# Antibody Fv design against a bacterial thioesterase domain-containing protein

Target, a bacterial thioesterase domain-containing protein: MSIIELLGLKTTLISAEKTIVSVSVSDKLMQPYGIVHGGVNALLAETAASLGAKATLPPEYIPVGVDIQTHHLKAVSAGHLIATAEPINIGHSIQVWSVTIHEQTANIVTSFSTVTIKCQKNNK

Starting Fv, with heavy and light chains each numbered sequentially: VH: EVQLVQSGAEVKKPGESLKISCKGSGYKFTDYSIGWVRQMPGKGLEWMGIIDPFFDYTRYSPSFQGQVTISADKSITTAYLQWSSLKASDTAMYYCARGRGRRYGFNAGLWGQGTLVTVSS VL: DIVMTQTPLSSPVTLGQPASISCRSSQSLVYFVNFNLLSWLQQRPGQPPRLLIYEVSNRASGVPDRFSGSGAGTDFTLKISRVEAEDVGVYYCMQGLELPGTFGGGTKVEIK

Here is the predicted structure of the unmutated complex.
């Protein structure tokens, strides 16, 4: 069972221009003090950016994460987290994506990330 | 307006070479893959292969590998389908198609008008 | 290669009646979780194909509401709620998961 399946990640849009990944807040996401673990923000951001990057690539290429910078802006204890990834730059070798995470019910931004992706050709 | 315009119909003899074209206009050519589709008389659609002009990447369906050449010229936003030696069995309608979005999930959202190729002795 | 199987091969329909076309793939068309890469095309007599439905259920621009798509995984359906004379033609499903794609064999819709 992948971490995608284990945590119940879903998507409503995958494209080179915008990719949306979401998750319902549940006990599986919590740190001991009853708020979502900050690492979930990075996980959602990496996932959304990688799906967006893959959408720009031929099948011989895979997106490989190089770097992620995540800002944890507000604590979340309930609701739904929506990660929206948009490209900053799509190059032949390197792509940079911005990812904004908001909580749906309050409609507030809870995290922001930049994700650097390497476009790696798989020789098969 | 966003469109794919193909070269005109061709009448050829077996053994001759041929290069037909598909010009994309109204969009950024390198943002999309272009595929070629064959439709033999009275038959269904078959993908022949695709080209990604940004990555200079070409992929053929197995039954067409080595049978045709797919290429593109980015400077004139044109994709090509090419035979070195035509056979009578190459008689068909040939379409070019582009995805609705960039490269992923090639959904053939835009089609050329078709190029009829007739190969007879 | 992913094999796409359509049924029926021919669908003669009385004007104003519904039509339903089935498409089955040899492999799952799930790209990510609930996102499936299945399209439906229409080819009217003497015309190039055109996109009707993308990503299972999204109508392309200019496609009437009477066309709808559904399904997931390996089983997909195109429905025409009320067939009109202009709907005569051949309908193809197409997988976009493995490039280049693969077409179904086609279903001819005609007025009886």
């Amino acid at each position: 069972m992948s971490i995608i399946e284990l945590l119940g990640l879903k998507t409503t849009l995958i494209s080179a221009e915008k990719t949306i990944v979401s998750v319902s807040v549940s006990d599986k996401l919590m740190q001991p003090y009853g708020i979502v673990h900050g690492g979930v923000n990075a996980l959602l951001a990496e996932t959304a950016a990688s799906l967006g990057a893959k959408a720009t690539l031929p099948p011989e290429y895979i997106p490989v994460g190089v770097d992620i910078q995540t800002h944890h802006l507000k604590a979340v204890s309930a609701g739904h987290l929506i990660a929206t990834a948009e490209p900053i730059n799509i190059g032949h070798s390197i792509q940079v994506w911005s990812v904004t995470i908001h909580e749906q019910t309050a409609n507030i931004v809870t995290s922001f990330s930049t994700v650097t992706i390497k476009c790696q050709k798989n020789n098969k | 307006e966003v469109q794919l315009v193909q070269s005109g119909a061709e009448v050829k003899k077996p053994g001759e070479s041929l290069k037909i074209s598909c010009k994309g206009s109204g969009y950024k050519f390198t943002d999309y893959s272009i595929g070629w589709v064959r439709q033999m008389p009275g038959k269904g659609l078959e993908w022949m292969g695709i080209i990604d002009p940004f990555f200079d990447y070409t992929r053929y369906s197995p039954s067409f590998q080595g049978q045709v050449t797919i290429s593109a010229d980015k400077s004139i936003t044109t994709a090509y389908l090419q035979w070195s030696s035509l056979k009578a069995s190459d008689t068909a309608m040939y379409y070019c198609a582009r995805g609705r979005g960039r490269r992923y999930g090639f959904n053939a959202g835009l089609w050329g008008q078709g190029t009829l190729v007739t190969v007879s002795s | 290669d992913i094999v796409m199987t359509q049924t029926p091969l021919s669908s003669p329909v009385t004007l104003g009646q519904p039509a339903s076309i089935s498409c089955r793939s040899s492999q799952s068309l799930v790209y990510f979780v609930n996102f499936n890469l299945l399209s439906w095309l229409q080819q009217r007599p003497g015309q190039p194909p055109r996109l009707l439905i993308y990503e299972v259920s999204n109508r392309a621009s200019g496609v009437p509401d009477r066309f709808s798509g559904s399904g997931a995984g390996t089983d997909f359906t195109l429905k025409i709620s009320r067939v009109e004379a202009e709907d005569v033609g051949v309908y193809y499903c197409m997988q976009g998961l493995e490039l280049p794609g693969t077409f179904g064999g086609g279903t001819k819709v005609e007025i009886k």

All structures and binding effects described here are computed predictions, not laboratory measurements.

## Trial 1: heavy S33Y + heavy D52Y

Heavy S33Y + heavy D52Y is predicted to make the binder superior to the starting template. In CDR-H2, heavy Asp52 only grazes target Pro58, whereas Tyr52 rests against target Thr56 and Pro58 and hydrogen-bonds to the Thr56 backbone. Tyrosine plausibly suits this spot by offering both a ring for the proline and a hydrogen-bonding group. In CDR-H1, heavy Tyr33 just brushes target Leu57 to Pro59, where Ser33 has no lasting contact. Both changes enter the template, their shares of the gain unresolved.

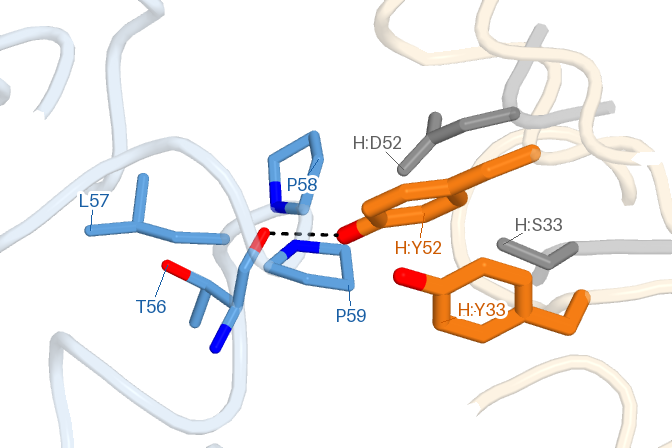
Heavy S33Y + heavy D52Y beside target Thr56 to Pro59, with old side chains gray, new ones orange and target residues blue. These views use one predicted model apiece and draw its polar contacts as dashes; the text goes by what most predictions agree on, which may be fewer bonds.

## Trial 2: heavy Y104D + light N34F

The heavy Y104D + light N34F variant is assessed here, and its predicted binding is far weaker than the template's. In the template, heavy Tyr104 of CDR-H3 lies against target Lys54 and Ala55, while light Asn34 of CDR-L1 touches target Lys10 and hydrogen-bonds to the Thr11 backbone. The variant cannot be placed reliably, so neither change can be singled out.

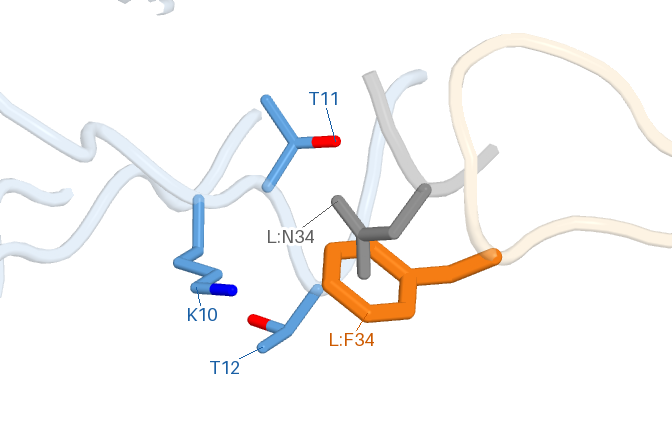
Light N34F near target Lys10, Thr11 and Thr12.

## Trial 3: light N34Q

By the model's reckoning, light N34Q gives a weaker binder than the template. Glutamine keeps the hydrogen bond to the target Thr11 backbone but loses the packing against Lys10. The longer amide probably fits less snugly.

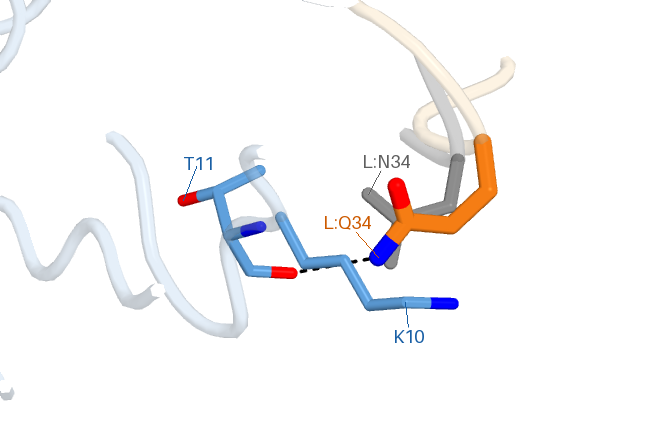
Light N34Q beside target Lys10 and Thr11.

## Trial 4: heavy Y52S

With heavy Y52S, the interface is computed to bind worse than the template's. Serine makes none of tyrosine's contacts with target Thr56 and Pro58, presumably for lack of reach. A new hydrogen bond from heavy Tyr33 to the target Leu57 backbone does not compensate, indicating that heavy Tyr52 matters in its own right.

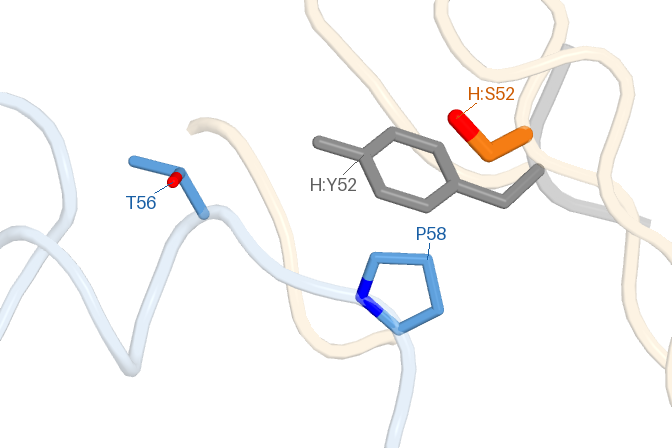
Heavy Y52S with target Thr56 and Pro58.

## Trial 5: heavy Y104K + light V33F

In the heavy Y104K + light V33F variant, the modelled hold on the target is much weaker than the template's. Lysine replaces the ring lying on target Lys54 and Ala55, and a bulky ring replaces a valine that skims target Ile4 and Leu9. No trustworthy complex emerges to explain the loss. Both substitutions of heavy Tyr104 accompany large drops, but neither is tested alone.

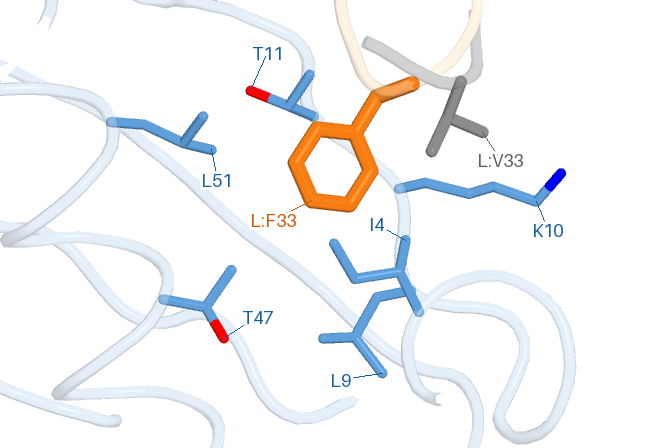
Light V33F among target Ile4, Leu9, Thr11 and Leu51.

## Trial 6: heavy F54R

In terms of predicted binding, heavy F54R makes the design superior to the template. Heavy Phe54, in CDR-H2, sits against target Gly91 and His92, with a backbone hydrogen bond to the latter. Arg54 instead bonds to the target Ile90 backbone. Heavy Tyr52 also gains packing with target Leu57, and heavy Arg102 forms a salt bridge with target Glu17, although heavy Tyr57 loses a hydrogen bond to target Glu60. The benefit may therefore be partly indirect. The change joins the template.

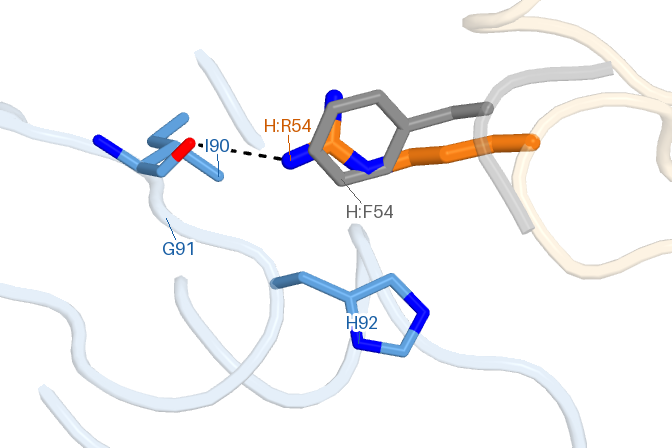
Heavy F54R beside target Ile90, Gly91 and His92.

## Trial 7: heavy F55I

For heavy F55I, computed binding is far weaker than the template's. Heavy Phe55 nestles among target Leu57, Pro58, Tyr61 and His92, of which isoleucine reaches only Pro58. Nearby, heavy Tyr52 loses packing and heavy Arg54 loses its hydrogen bond. A shorter, branched side chain apparently cannot span these two target loops.

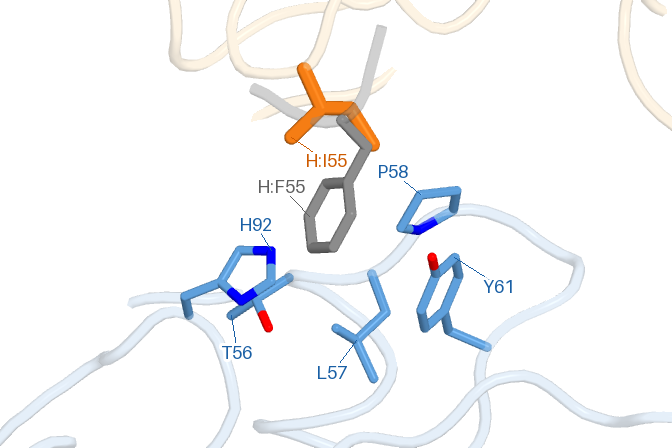
Heavy F55I among target Leu57, Pro58, Tyr61 and His92.

## Trial 8: heavy F55M

The model rates heavy F55M a weaker binder than the template. Methionine retains target Pro58 and Tyr61 but gives up Leu57 and His92. The loss is milder than with isoleucine, suggesting that this site rewards fuller coverage, which the flat ring supplies best.

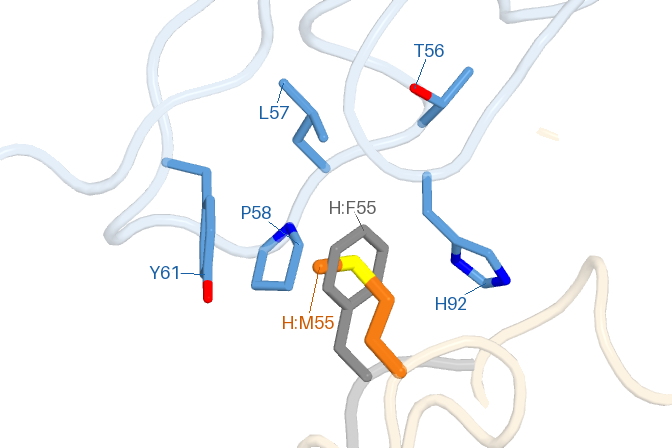
Heavy F55M with target Leu57, Pro58, Tyr61 and His92.

## Trial 9: heavy R103Q

With heavy R103Q, the interface is predicted to bind about as well as the template's. Either residue at this CDR-H3 position leans on target Ser15, so the charge seems dispensable. The salt bridge between heavy Arg102 and target Glu17 disappears, as does heavy Tyr104's contact with target Ala55, without evident cost. The template keeps arginine.

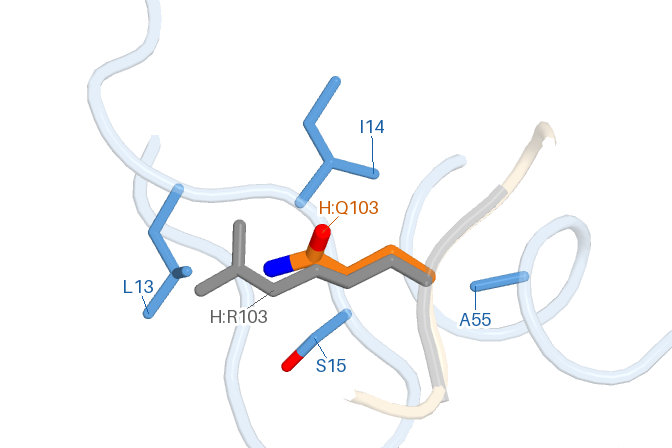
Heavy R103Q near target Leu13, Ile14, Ser15 and Ala55.

## Trial 10: light V33T

In the light V33T variant, the expected hold on the target is stronger than the template's. Valine only skims target Ile4 and Leu9, while threonine settles against Leu9 and hydrogen-bonds to its backbone. Swapping a methyl for a hydroxyl likely supplies that bond without adding bulk. Elsewhere, heavy Tyr104 gains packing and a backbone hydrogen bond with target Ile14, and light Tyr31 reaches target Leu51. Light Phe32 leaves target Ile14, and heavy Arg102 loses its salt bridge. This variant becomes the template.

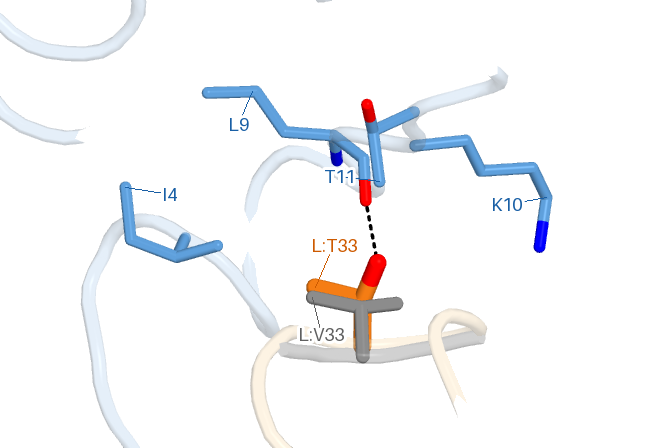
Light V33T beside target Ile4, Leu9, Lys10 and Thr11.

## Trial 11: heavy R54G

Heavy R54G leaves predicted binding roughly on par with the template. The hydrogen bond to target Ile90 gives way to one between the glycine backbone and target His92. Since no side chain is needed to match arginine, the gain in trial 6 may owe more to removing phenylalanine than to adding a charge. The template retains heavy Arg54.

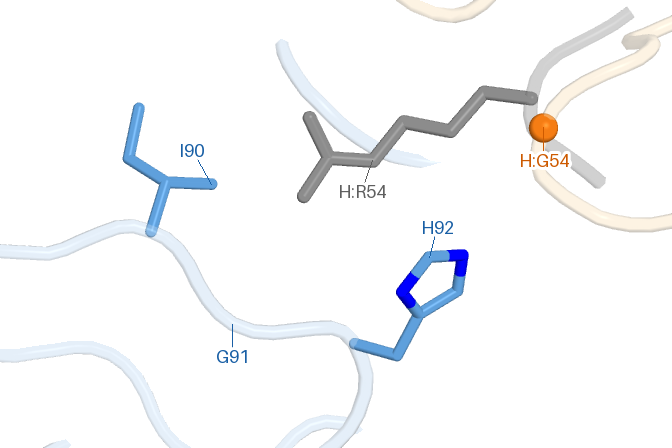
Heavy R54G with target Ile90, Gly91 and His92.

## Trial 12: heavy F55H + light F32R

Here the variant is heavy F55H + light F32R, and its modelled binding is far weaker than the template's. Light Phe32 normally sits among target Ile4, Thr11, Thr47 and Leu51, an uncharged, largely nonpolar patch that probably accommodates arginine poorly. Histidine also puts a smaller, more polar ring at heavy position 55. Without a dependable structure, the two effects cannot be separated.

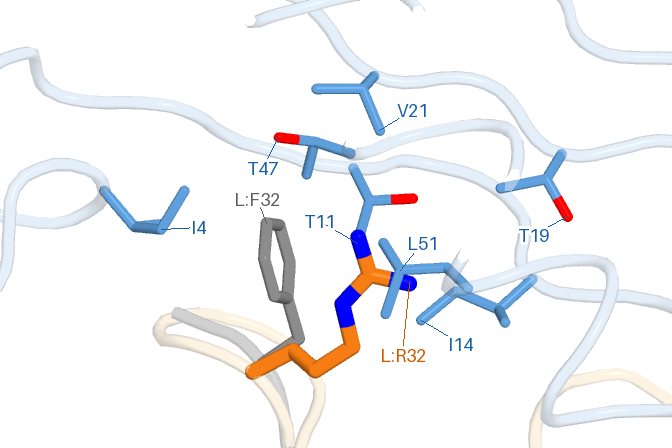
Light F32R, overlaid on the template's pose, among target Ile4, Thr11, Ile14, Thr47 and Leu51.

## Trial 13: light N34M

By the model's estimate, light N34M is a much weaker binder than the template. Methionine loses the hydrogen bond to target Thr11 and scarcely meets Lys10, while neighboring light Thr33 lets go of target Leu9. Glutamine keeps the Thr11 bond and costs less, so an amide here appears to anchor this stretch of CDR-L1.

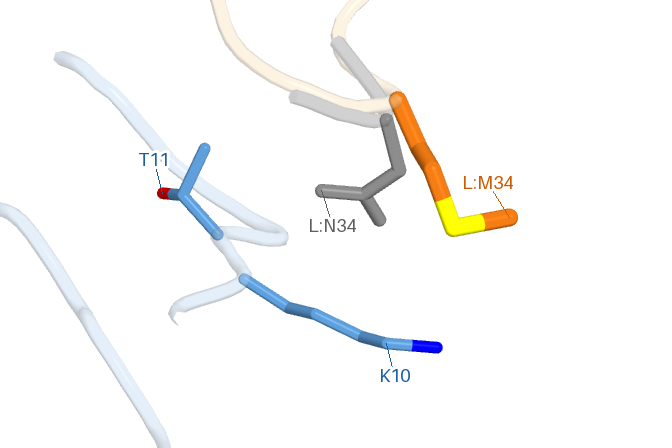
Light N34M near target Lys10 and Thr11.

## Trial 14: heavy Y52G + heavy F55K

For heavy Y52G + heavy F55K, the interface is computed to bind far worse than the template's. The changes remove two rings that flank target Leu57 and Pro58. The variant's placement is too uncertain to read contacts from, but the result agrees with the single changes at both positions.

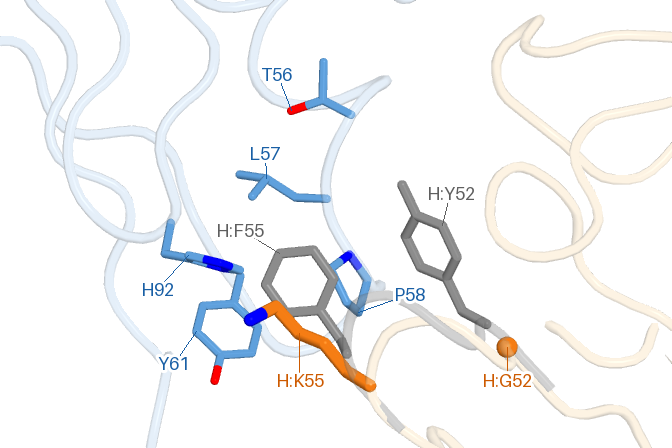
Heavy Y52G + heavy F55K beside target Thr56, Leu57, Pro58, Tyr61 and His92.

## Trial 15: light T33M

With light T33M, the predicted grip on the target is weaker than the template's. Methionine reaches target Ile4 and Glu5 but abandons threonine's packing and hydrogen bond at Leu9. That short polar contact seems worth more than the longer reach.

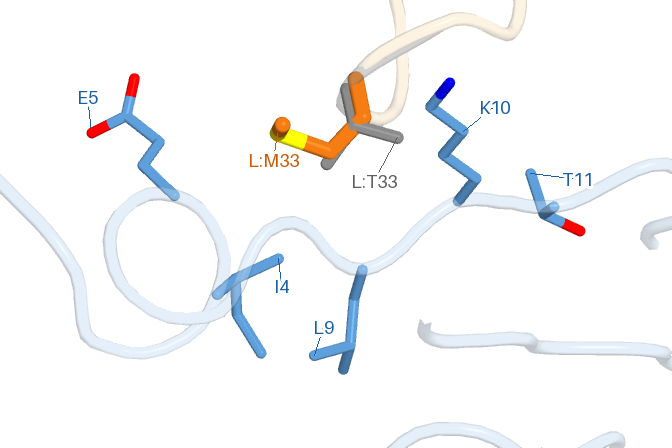
Light T33M near target Ile4, Glu5 and Leu9.

## Trial 16: light F32Y

Light F32Y is expected to make the binder far inferior to the template. Tyrosine keeps target Ile4, Thr11 and Leu51 but trades Thr47 for Ile14. Meanwhile, heavy Tyr104 loses its packing and hydrogen bond with target Ile14, and light Tyr31 loses target Leu51. The added hydroxyl may fit this patch poorly, shifting the ring and disturbing its neighbors.

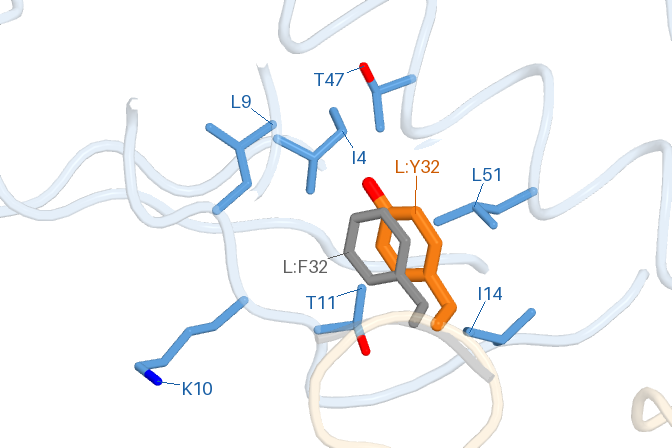
Light F32Y among target Ile4, Thr11, Ile14, Thr47 and Leu51.

## Final design

The best design carries heavy S33Y + heavy D52Y + heavy F54R + light V33T and is predicted to bind far better than the start, with a confidently modelled interface.

Final sequence: VH: EVQLVQSGAEVKKPGESLKISCKGSGYKFTDYYIGWVRQMPGKGLEWMGIIYPRFDYTRYSPSFQGQVTISADKSITTAYLQWSSLKASDTAMYYCARGRGRRYGFNAGLWGQGTLVTVSS VL: DIVMTQTPLSSPVTLGQPASISCRSSQSLVYFTNFNLLSWLQQRPGQPPRLLIYEVSNRASGVPDRFSGSGAGTDFTLKISRVEAEDVGVYYCMQGLELPGTFGGGTKVEIK

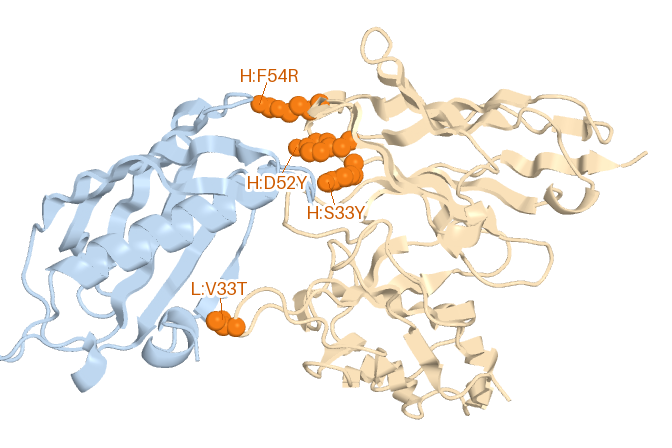
The final complex, with the target pale blue, the binder pale orange and side chains that differ from the start as orange spheres.

## What this target wants

The predictions favor aromatic packing at two patches, supported by hydrogen bonds to the target backbone. Around target Thr56 to Tyr61 and His92, they prefer tyrosine at heavy 52 and phenylalanine at heavy 55. Around target Ile4, Leu9 to Thr11 and Leu51, they prefer phenylalanine at light 32, the small, polar threonine at light 33 and asparagine's short amide at light 34. Heavy Tyr104, which spans target Ile14, Lys54 and Ala55, looks worth keeping, though the evidence comes only from paired changes.

Heavy 54 accepts arginine or glycine, and heavy 103 arginine or glutamine. The predictions disfavor shrinking heavy 52, making heavy 55 aliphatic, adding a hydroxyl to the ring at light 32, and lengthening light 33 or 34.